The target was a STAS/SEC14 domain-containing protein from Cytophagales, possibly one domain of it.

Target sequence: MKSLHHESNLEVTHLLKPNILYCNWIGPQTTEGIKQSGAVILDLQVRHAFRKILNDNTQVVGPWHLAARWTADEWFPAMVNAGMTHFAWVLSPNVFAETSAKRALPTGDVVTTFKSYDDAFAWLTDKP

Starting antibody Fv, numbered sequentially along each chain: VH: QVQLVQSGAEVKKPGASVKVSCKASGYTFDIYFIHWVRQAPGQGLEYMGWIDLFFGIANYAQKFQGRVTMTRDTSISTVYMEVRRLRSDDTAVYYCATIGPNLDVWGQGTLVTVSS VL: DIVMTQSPSSLSASVGDRVTITCRASQNIDDYLHWYQHEPGKAPKLLIYAATNLEGGVTSRFSGSGSGTDFTLTISTLQPEDFATYYCLQYDTSPDTFGGGTKVDIK

In silico complex, binder last:
Amino acid sequence: MKSLHHESNLEVTHLLKPNILYCNWIGPQTTEGIKQSGAVILDLQVRHAFRKILNDNTQVVGPWHLAARWTADEWFPAMVNAGMTHFAWVLSPNVFAETSAKRALPTGDVVTTFKSYDDAFAWLTDKP
Amino acid sequence: QVQLVQSGAEVKKPGASVKVSCKASGYTFDIYFIHWVRQAPGQGLEYMGWIDLFFGIANYAQKFQGRVTMTRDTSISTVYMEVRRLRSDDTAVYYCATIGPNLDVWGQGTLVTVSS
Amino acid sequence: DIVMTQSPSSLSASVGDRVTITCRASQNIDDYLHWYQHEPGKAPKLLIYAATNLEGGVTSRFSGSGSGTDFTLTISTLQPEDFATYYCLQYDTSPDTFGGGTKVDIK
């Protein structure tokens, strides 16, 4: 695996063999931090043409609902337009973070949510 | 076909600021990011950072963090790059560009001269 | 930041010569490397993208090879319009970084 981005709130790793972009979010997330990190992930998507993203919120705590509409209505459409086909979202066990994620879901079926990394990973590796 | 047209040359004193514009024309729907690169006299190309065109969020190389601000005005398909607290070693030609597979287009360059 | 070590820093060559220019990355960047041609007073021009792919409209005299940490740009038969400075650019890890450049002069 190869580290592509490393900040206190987000680690992004390329899982080389399955060709998956792994986004591991850590701790509380601010609206500004989510938007900044989202733009960084979009840059990586555009430059490397990833198709499958594993988004891990298991370490996210607290609410981030103020960024939920932006995520659903702006970020996800941009990622799909840039070639993302499958987004596996491992939900936080924290109820406030989980609720924020549910509000951030886009329309359509590009995103599937999971409670565990292993299930998300298995689902993504079964995709083309 | 995409074109990037930059604002004209500037002469500034140390301590001033400069704001360079970059206007995109043509088929711009596939442009996600505008990158900024500069070249000082006798030096190589130096990457400065990017601004995304969907959200208006910028990312800067660490050397430029705190002195450079990138913004956009989507109504006129223009991005701006501002360098504050200019020093003589900021004298350079500044380029805006799209960088990436299938679309690599550069502006004509903007000479910024910082002299006392 | 990833350091791109480009060599030579300059060379002199005659029209018709075969020219090779190298870049070495400080870490594995797979094939995420572009080659640019730059004449003073003009904008840089993309020659090779993703280490080995010729950009549309660029003469086939240019070719790129390599992956990982070692990359080569080759000009098979140097022409008068090829006298310029050449740069590699890595885009694997943020921030993007250029090599120091190779100036190709008329002998």

All structures and binding outcomes here were computed, and none was measured.

## Round 1: heavy 54 and 101

Heavy F54A removed a CDR-H2 ring that rested on target Ala78, and heavy P101R replaced a CDR-H3 proline that grazed target Val46 and Arg47. The pair was expected to raise affinity greatly and became the parent sequence. Ala54 made no steady contact, while Arg101 only brushed target Arg47 and Ala49. The ring appeared dispensable, but the contacts explained neither the gain nor which substitution supplied it.

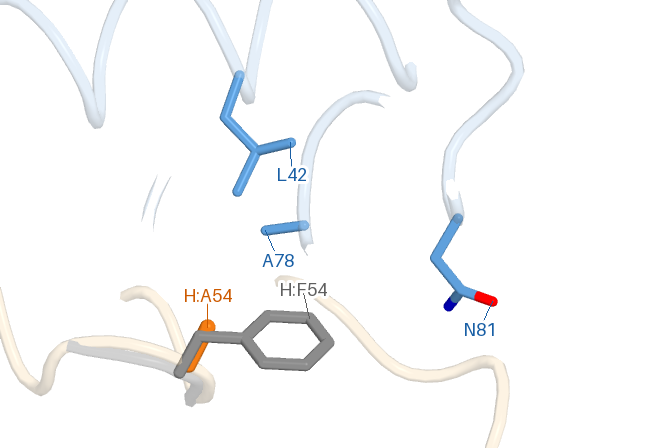
Heavy F54A near target Leu42, Ala78 and Asn81, with the old side chain gray, the new one orange and target residues blue. Throughout, dashed lines are the polar contacts of just the one model drawn; the text follows the consensus of the predictions, so the two can differ.

## Round 2: heavy 55

Heavy F55A shortened a CDR-H2 side chain lodged among the target's helical residues Ala39, Leu42, Trp70, Glu74, Trp75 and Ala78. It left a far weaker predicted binder and was dropped. The variant could not be placed confidently on the target. A methyl group was presumably too small to fill this largely hydrophobic pocket.

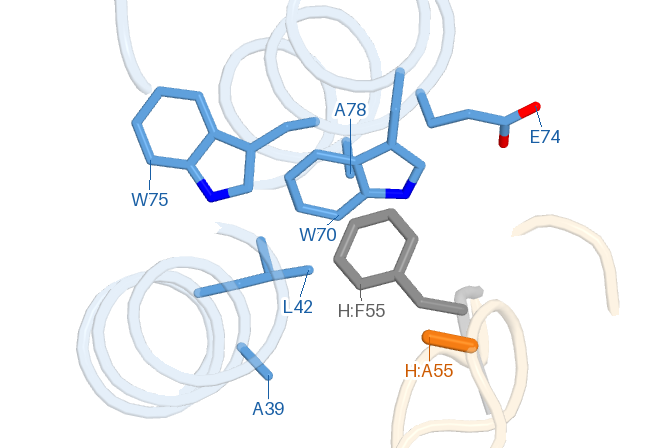
Heavy F55A with target Ala39, Leu42, Trp70, Glu74, Trp75 and Ala78.

## Round 3: heavy 32 and 50

Heavy Y32I replaced a CDR-H1 tyrosine that lay against target Val46 and Ala82 and hydrogen-bonded to Asn81. Heavy W50R replaced a CDR-H2 ring covering target Ala39, Val40 and Asp43. The variant was predicted to bind far worse, so the parent sequence stood.

Ile32 kept the packing without the hydrogen bonds. Arg50 formed a salt bridge with target Asp43, but gave up the nonpolar contacts and came near the like charge of target Arg47. Heavy Ala58 also lost its backbone hydrogen bond to target Gln36. Together, these costs probably outweighed the new bridge.

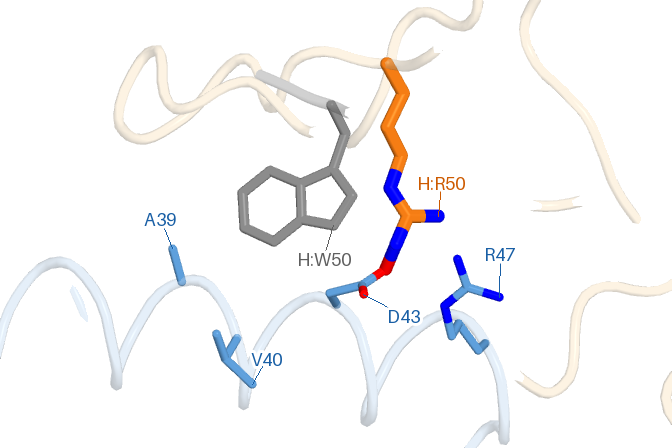
Heavy W50R with target Ala39, Val40, Asp43 and Arg47.

## Round 4: heavy 55 and light 29

Heavy F55L put an aliphatic side chain in the phenylalanine's pocket, and light I29L altered a CDR-L1 residue that skimmed target Lys2. Predicted affinity went up, and both were carried forward. Leu55 kept the pocket contacts except target Ala78, and Leu29 remained peripheral. The pocket apparently did not need an aromatic ring, although neither substitution could be credited alone.

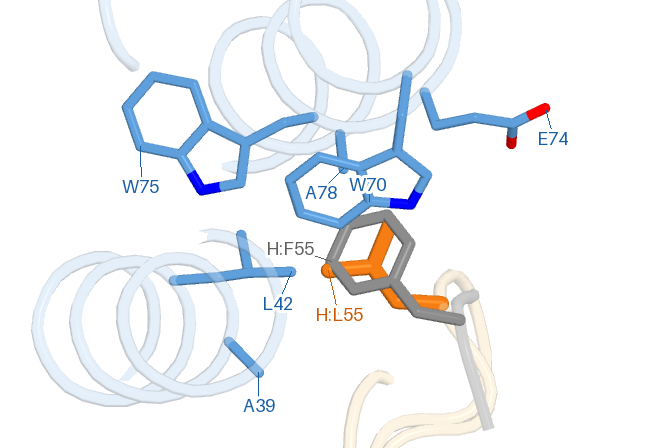
Heavy F55L with target Ala39, Leu42, Trp70, Glu74, Trp75 and Ala78.

## Round 5: heavy 54, 58 and 59

Heavy A54N, A58W and N59V all fell in CDR-H2. Ala54 had grazed target Ala78, Ala58 had made a backbone hydrogen bond to target Gln36, and Asn59 had brushed target Gln36 and Val40. The set was expected to lower affinity sharply and was discarded.

Asn54 found no steady partner, and Trp58 lost the hydrogen bond. Heavy Tyr32 let go of target Ala82 and the Asn81 backbone. Val59 packed against target Val40 and light Ser94 gained a backbone bond to target Leu4, apparently too little to compensate.

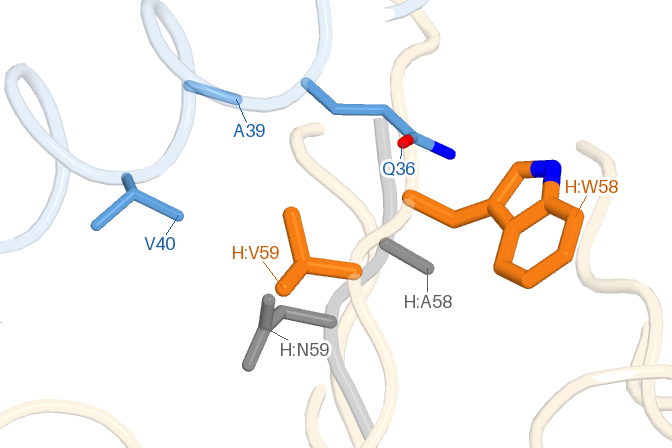
Heavy N59V and A58W with target Gln36, Ala39 and Val40.

## Round 6: heavy 104

Heavy D104N neutralized a CDR-H3 aspartate with no steady target contact. It left a stronger predicted binder, which became the parent sequence. Asn104 made no steady contact either, so any benefit was probably indirect, perhaps through loop shape or overall charge.

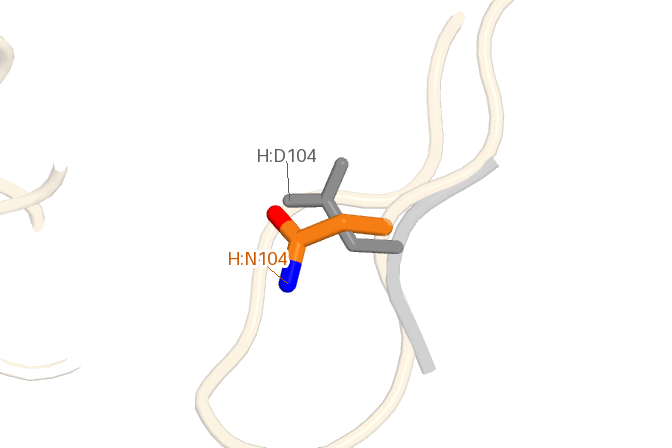
Heavy D104N, with no target residue close enough to draw.

## Round 7: heavy 33 and 59

Heavy F33Y added a hydroxyl to a CDR-H1 ring seated on target Leu42, Asp43 and Val46, and heavy N59H changed the residue bordering target Gln36 and Val40. The variant bound far worse in the prediction and was set aside.

The binder shifted. Tyr33 now met target Val46, Asn81 and Ala82 and hydrogen-bonded to the Ala78 backbone, while His59 lay against target Asp43. Heavy Tyr32 lost its hold on that same Val46, Asn81 and Ala82 patch, suggesting that the new contacts largely displaced existing ones.

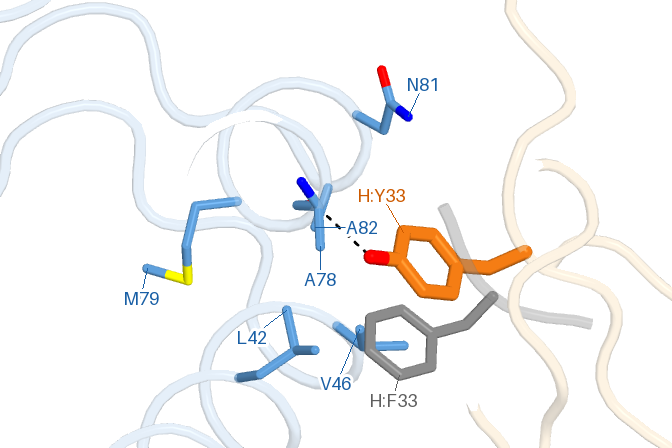
Heavy F33Y with target Leu42, Val46, Ala78, Asn81 and Ala82, the parent superposed on the variant.

## Round 8: light 28, 92 and 94

Light N28D, D92L and S94E were made together. Asn28 had grazed target Lys2, and Ser94 target Asp43 and Arg47. Asp92, in CDR-L3, had formed a salt bridge with target Lys2 and hydrogen bonds with His48. Computed affinity fell steeply, and none was kept.

Leu92 merely packed against target Lys2, and neither new carboxylate found a salt bridge. The binder shifted, pulling heavy Tyr32 from its usual partners. Losing Asp92's polar bonds was a plausible cause, though it was not tested alone.

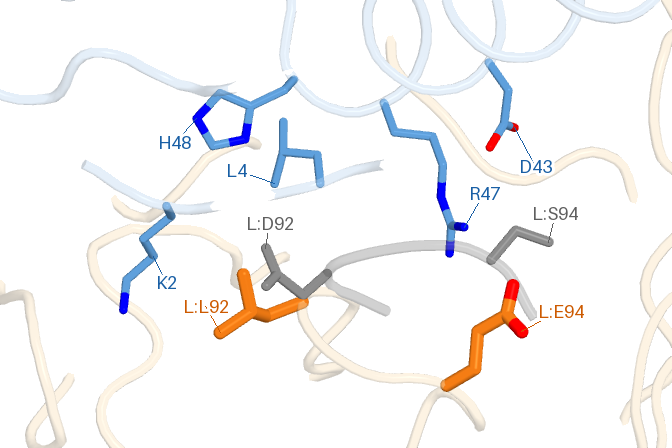
Light D92L and S94E with target Lys2, Leu4, Asp43, Arg47 and His48.

## Round 9: heavy 55

Heavy L55I swapped the leucine in the pocket by target Leu42, Trp70 and Trp75 for its isomer. It was expected to lower affinity greatly and was not retained. Ile55 made no steady target contact. Isoleucine branches nearer the backbone than leucine or phenylalanine, which may have hindered its entry into the pocket.

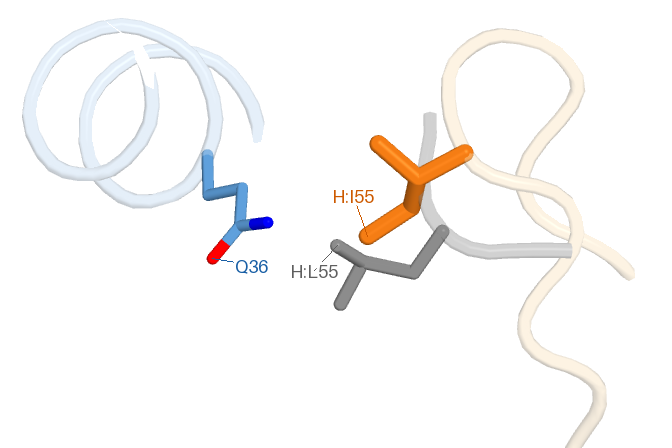
Heavy L55I with target Gln36, the parent superposed on the variant.

## Round 10: heavy 33 and 55, light 32

Heavy F33W enlarged the ring on target Leu42, Asp43 and Val46, and heavy L55I again replaced the pocket leucine. Light Y32R replaced a CDR-L1 tyrosine that packed against and hydrogen-bonded to target His48. They left a much weaker predicted binder, and the parent sequence stood.

Trp33 held only target Val46. Ile55 reached target Ala39, Trp70 and Glu74 but missed Leu42 and Trp75. Arg32 kept the His48 contacts while bringing positive charge near target Lys2. Each could have hurt, but only L55I had been tested alone.

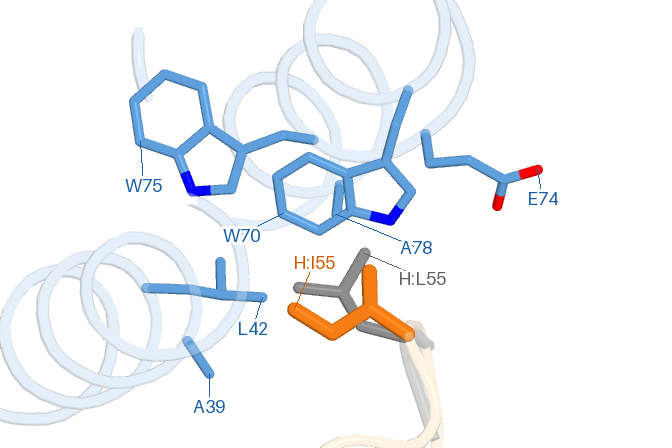
Heavy L55I with target Ala39, Leu42, Trp70, Glu74, Trp75 and Ala78.

## Round 11: heavy 59 and light 91

Heavy N59D placed a charge beside target Gln36 and Val40. Light Y91F removed the hydroxyl from a CDR-L3 residue with a backbone hydrogen bond to target Arg47. The variant was modelled to bind far worse and was dropped.

Asp59 had no steady contact, and Phe91 only skimmed target Arg47. The binder shifted, loosening heavy Tyr32 and Phe33. Since the lost bond to Arg47 involved backbone, repositioning probably explained it better than any direct role for the hydroxyl.

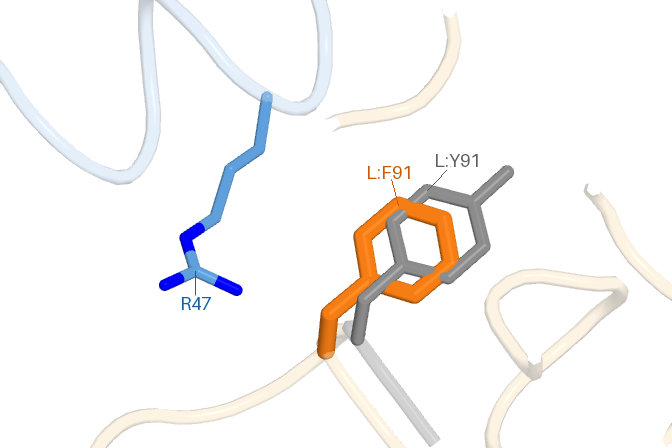
Light Y91F with target Arg47.

## Round 12: light 29 and 32

Light L29I restored the original residue near target Lys2, and light Y32W enlarged the ring against target His48. Predicted affinity went down, so neither was kept. Ile29 remained peripheral and Trp32 preserved both packing and hydrogen bonding to His48, leaving the decline unexplained.

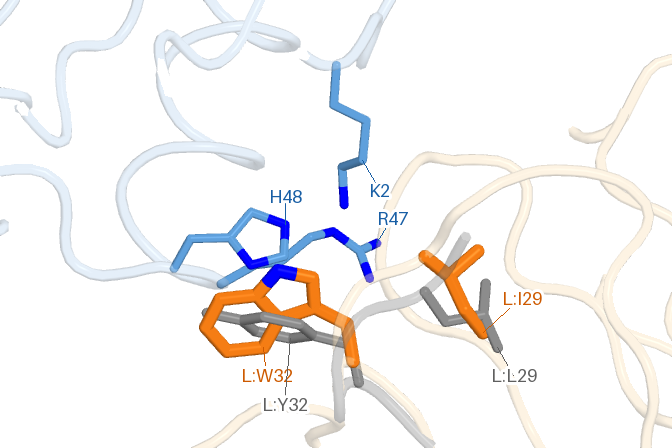
Light Y32W and L29I with target Lys2, Arg47 and His48.

## Round 13: heavy 34 and 52, light 29

Heavy I34M changed a CDR-H1 residue with no steady target contact, heavy D52S replaced a CDR-H2 aspartate grazing target Leu42, and light L29I again reverted the residue near target Lys2. The combination was expected to raise affinity and became the parent sequence. Contacts at all three positions were unchanged. Removing a charge beside hydrophobic Leu42 may have helped, but no substitution was isolated.

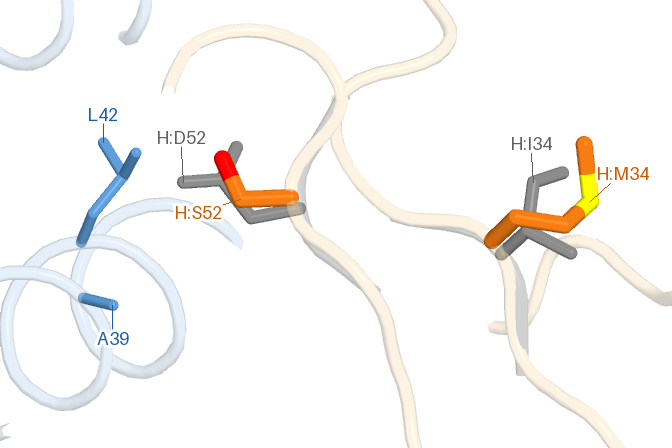
Heavy D52S and I34M with target Ala39 and Leu42.

## Round 14: heavy 53, 100 and 102

Heavy L53T, G100S and N102S altered CDR-H2 and CDR-H3 residues that had no steady target contact. They left an about equally good predicted binder and were not adopted. Only Ser100 approached the target, brushing Val46 and Arg47. Heavy Tyr32 lost target Val46, Ala82 and the Asn81 backbone bond, so those contacts did not appear decisive by themselves.

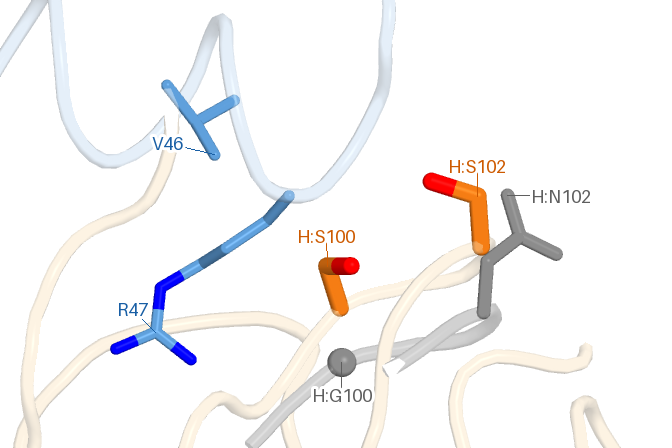
Heavy G100S and N102S with target Val46 and Arg47.

## Round 15: heavy 32 and 55

Heavy Y32L replaced the tyrosine on target Val46, Asn81 and Ala82, while heavy L55N put an amide in place of the pocket leucine. The variant was predicted to bind far worse and was discarded. It docked differently, with Leu32 on target Ala39 and Leu42 and Asn55 without steady contact. A polar side chain probably suited the pocket poorly, although Y32L may have contributed.

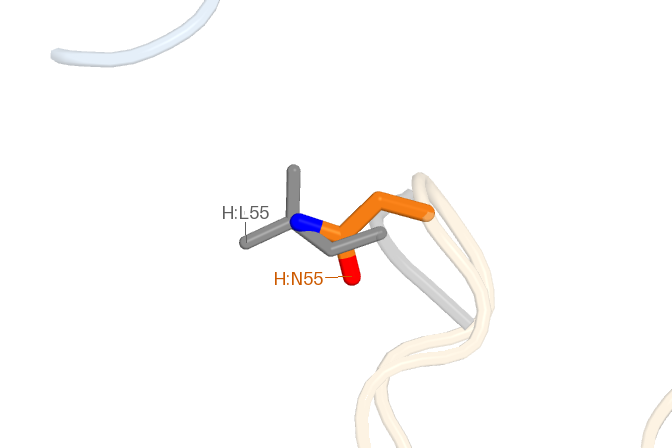
Heavy L55N, the parent superposed on the variant, with no target residue close enough to draw.

## Round 16: light 94

Light S94Q lengthened a CDR-L3 residue that lightly touched target Asp43 and Arg47. Computed affinity fell, and the parent sequence stood. Gln94 hydrogen-bonded to target Asp43, and light Tyr91 gained packing against target Arg47. The added contacts did not explain the loss, though stripping water from the amide may have cost more than the bond returned.

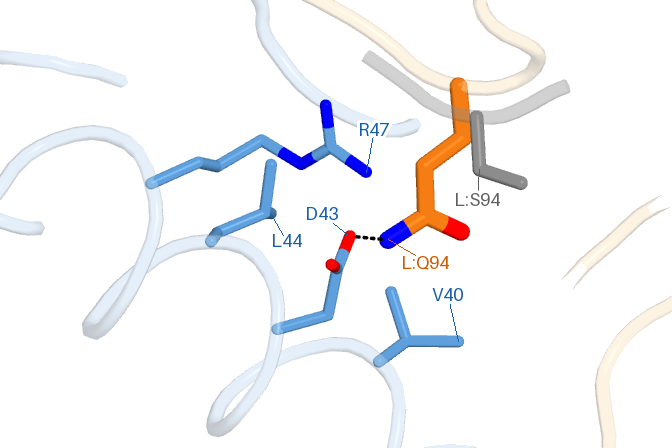
Light S94Q with target Val40, Asp43, Leu44 and Arg47.

## The resulting design

The best design came from round 13, with a confidently modelled interface and far better predicted binding than the start. It carried heavy I34M, D52S, F54A, F55L, P101R and D104N, with the light chain back at its original sequence.

Final sequence: VH: QVQLVQSGAEVKKPGASVKVSCKASGYTFDIYFMHWVRQAPGQGLEYMGWISLALGIANYAQKFQGRVTMTRDTSISTVYMEVRRLRSDDTAVYYCATIGRNLNVWGQGTLVTVSS VL: DIVMTQSPSSLSASVGDRVTITCRASQNIDDYLHWYQHEPGKAPKLLIYAATNLEGGVTSRFSGSGSGTDFTLTISTLQPEDFATYYCLQYDTSPDTFGGGTKVDIK

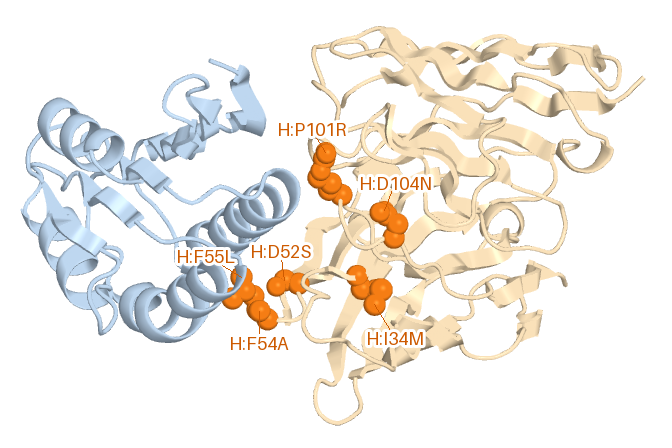
The whole final complex, with the target pale blue, the binder pale orange and side chains differing from the start as orange spheres.

## What the predictions favored

The clearest preference was for leucine or phenylalanine at heavy 55, filling the pocket around target Ala39, Leu42, Trp70 and Trp75. Heavy Phe33 and Trp50 covered the target helix from Ala39 to Val46, flanked by heavy Tyr32 at target Asn81 and heavy Ile57 and Ala58 at target Gln36. The predictions favored keeping those aromatic rings, although they were changed only in combinations.

The light chain supplied a more polar edge. Its Asp30 and Asp92 paired with target Lys2, Asp96 with target Arg47, and Tyr32 and Asp92 with target His48. Light Tyr91 bonded to target Arg47 through backbone, and light Thr93 rested on target Leu4 and Leu44. Away from the contacts, asparagine was favored over aspartate at heavy 104.

The predictions argued against alanine, isoleucine and probably asparagine at heavy 55, and against glutamine at light 94. Less directly, they discouraged positive charge near target Lys2 or Arg47 and the loss of light Asp92. An added hydrogen bond or salt bridge was no guarantee of better predicted binding.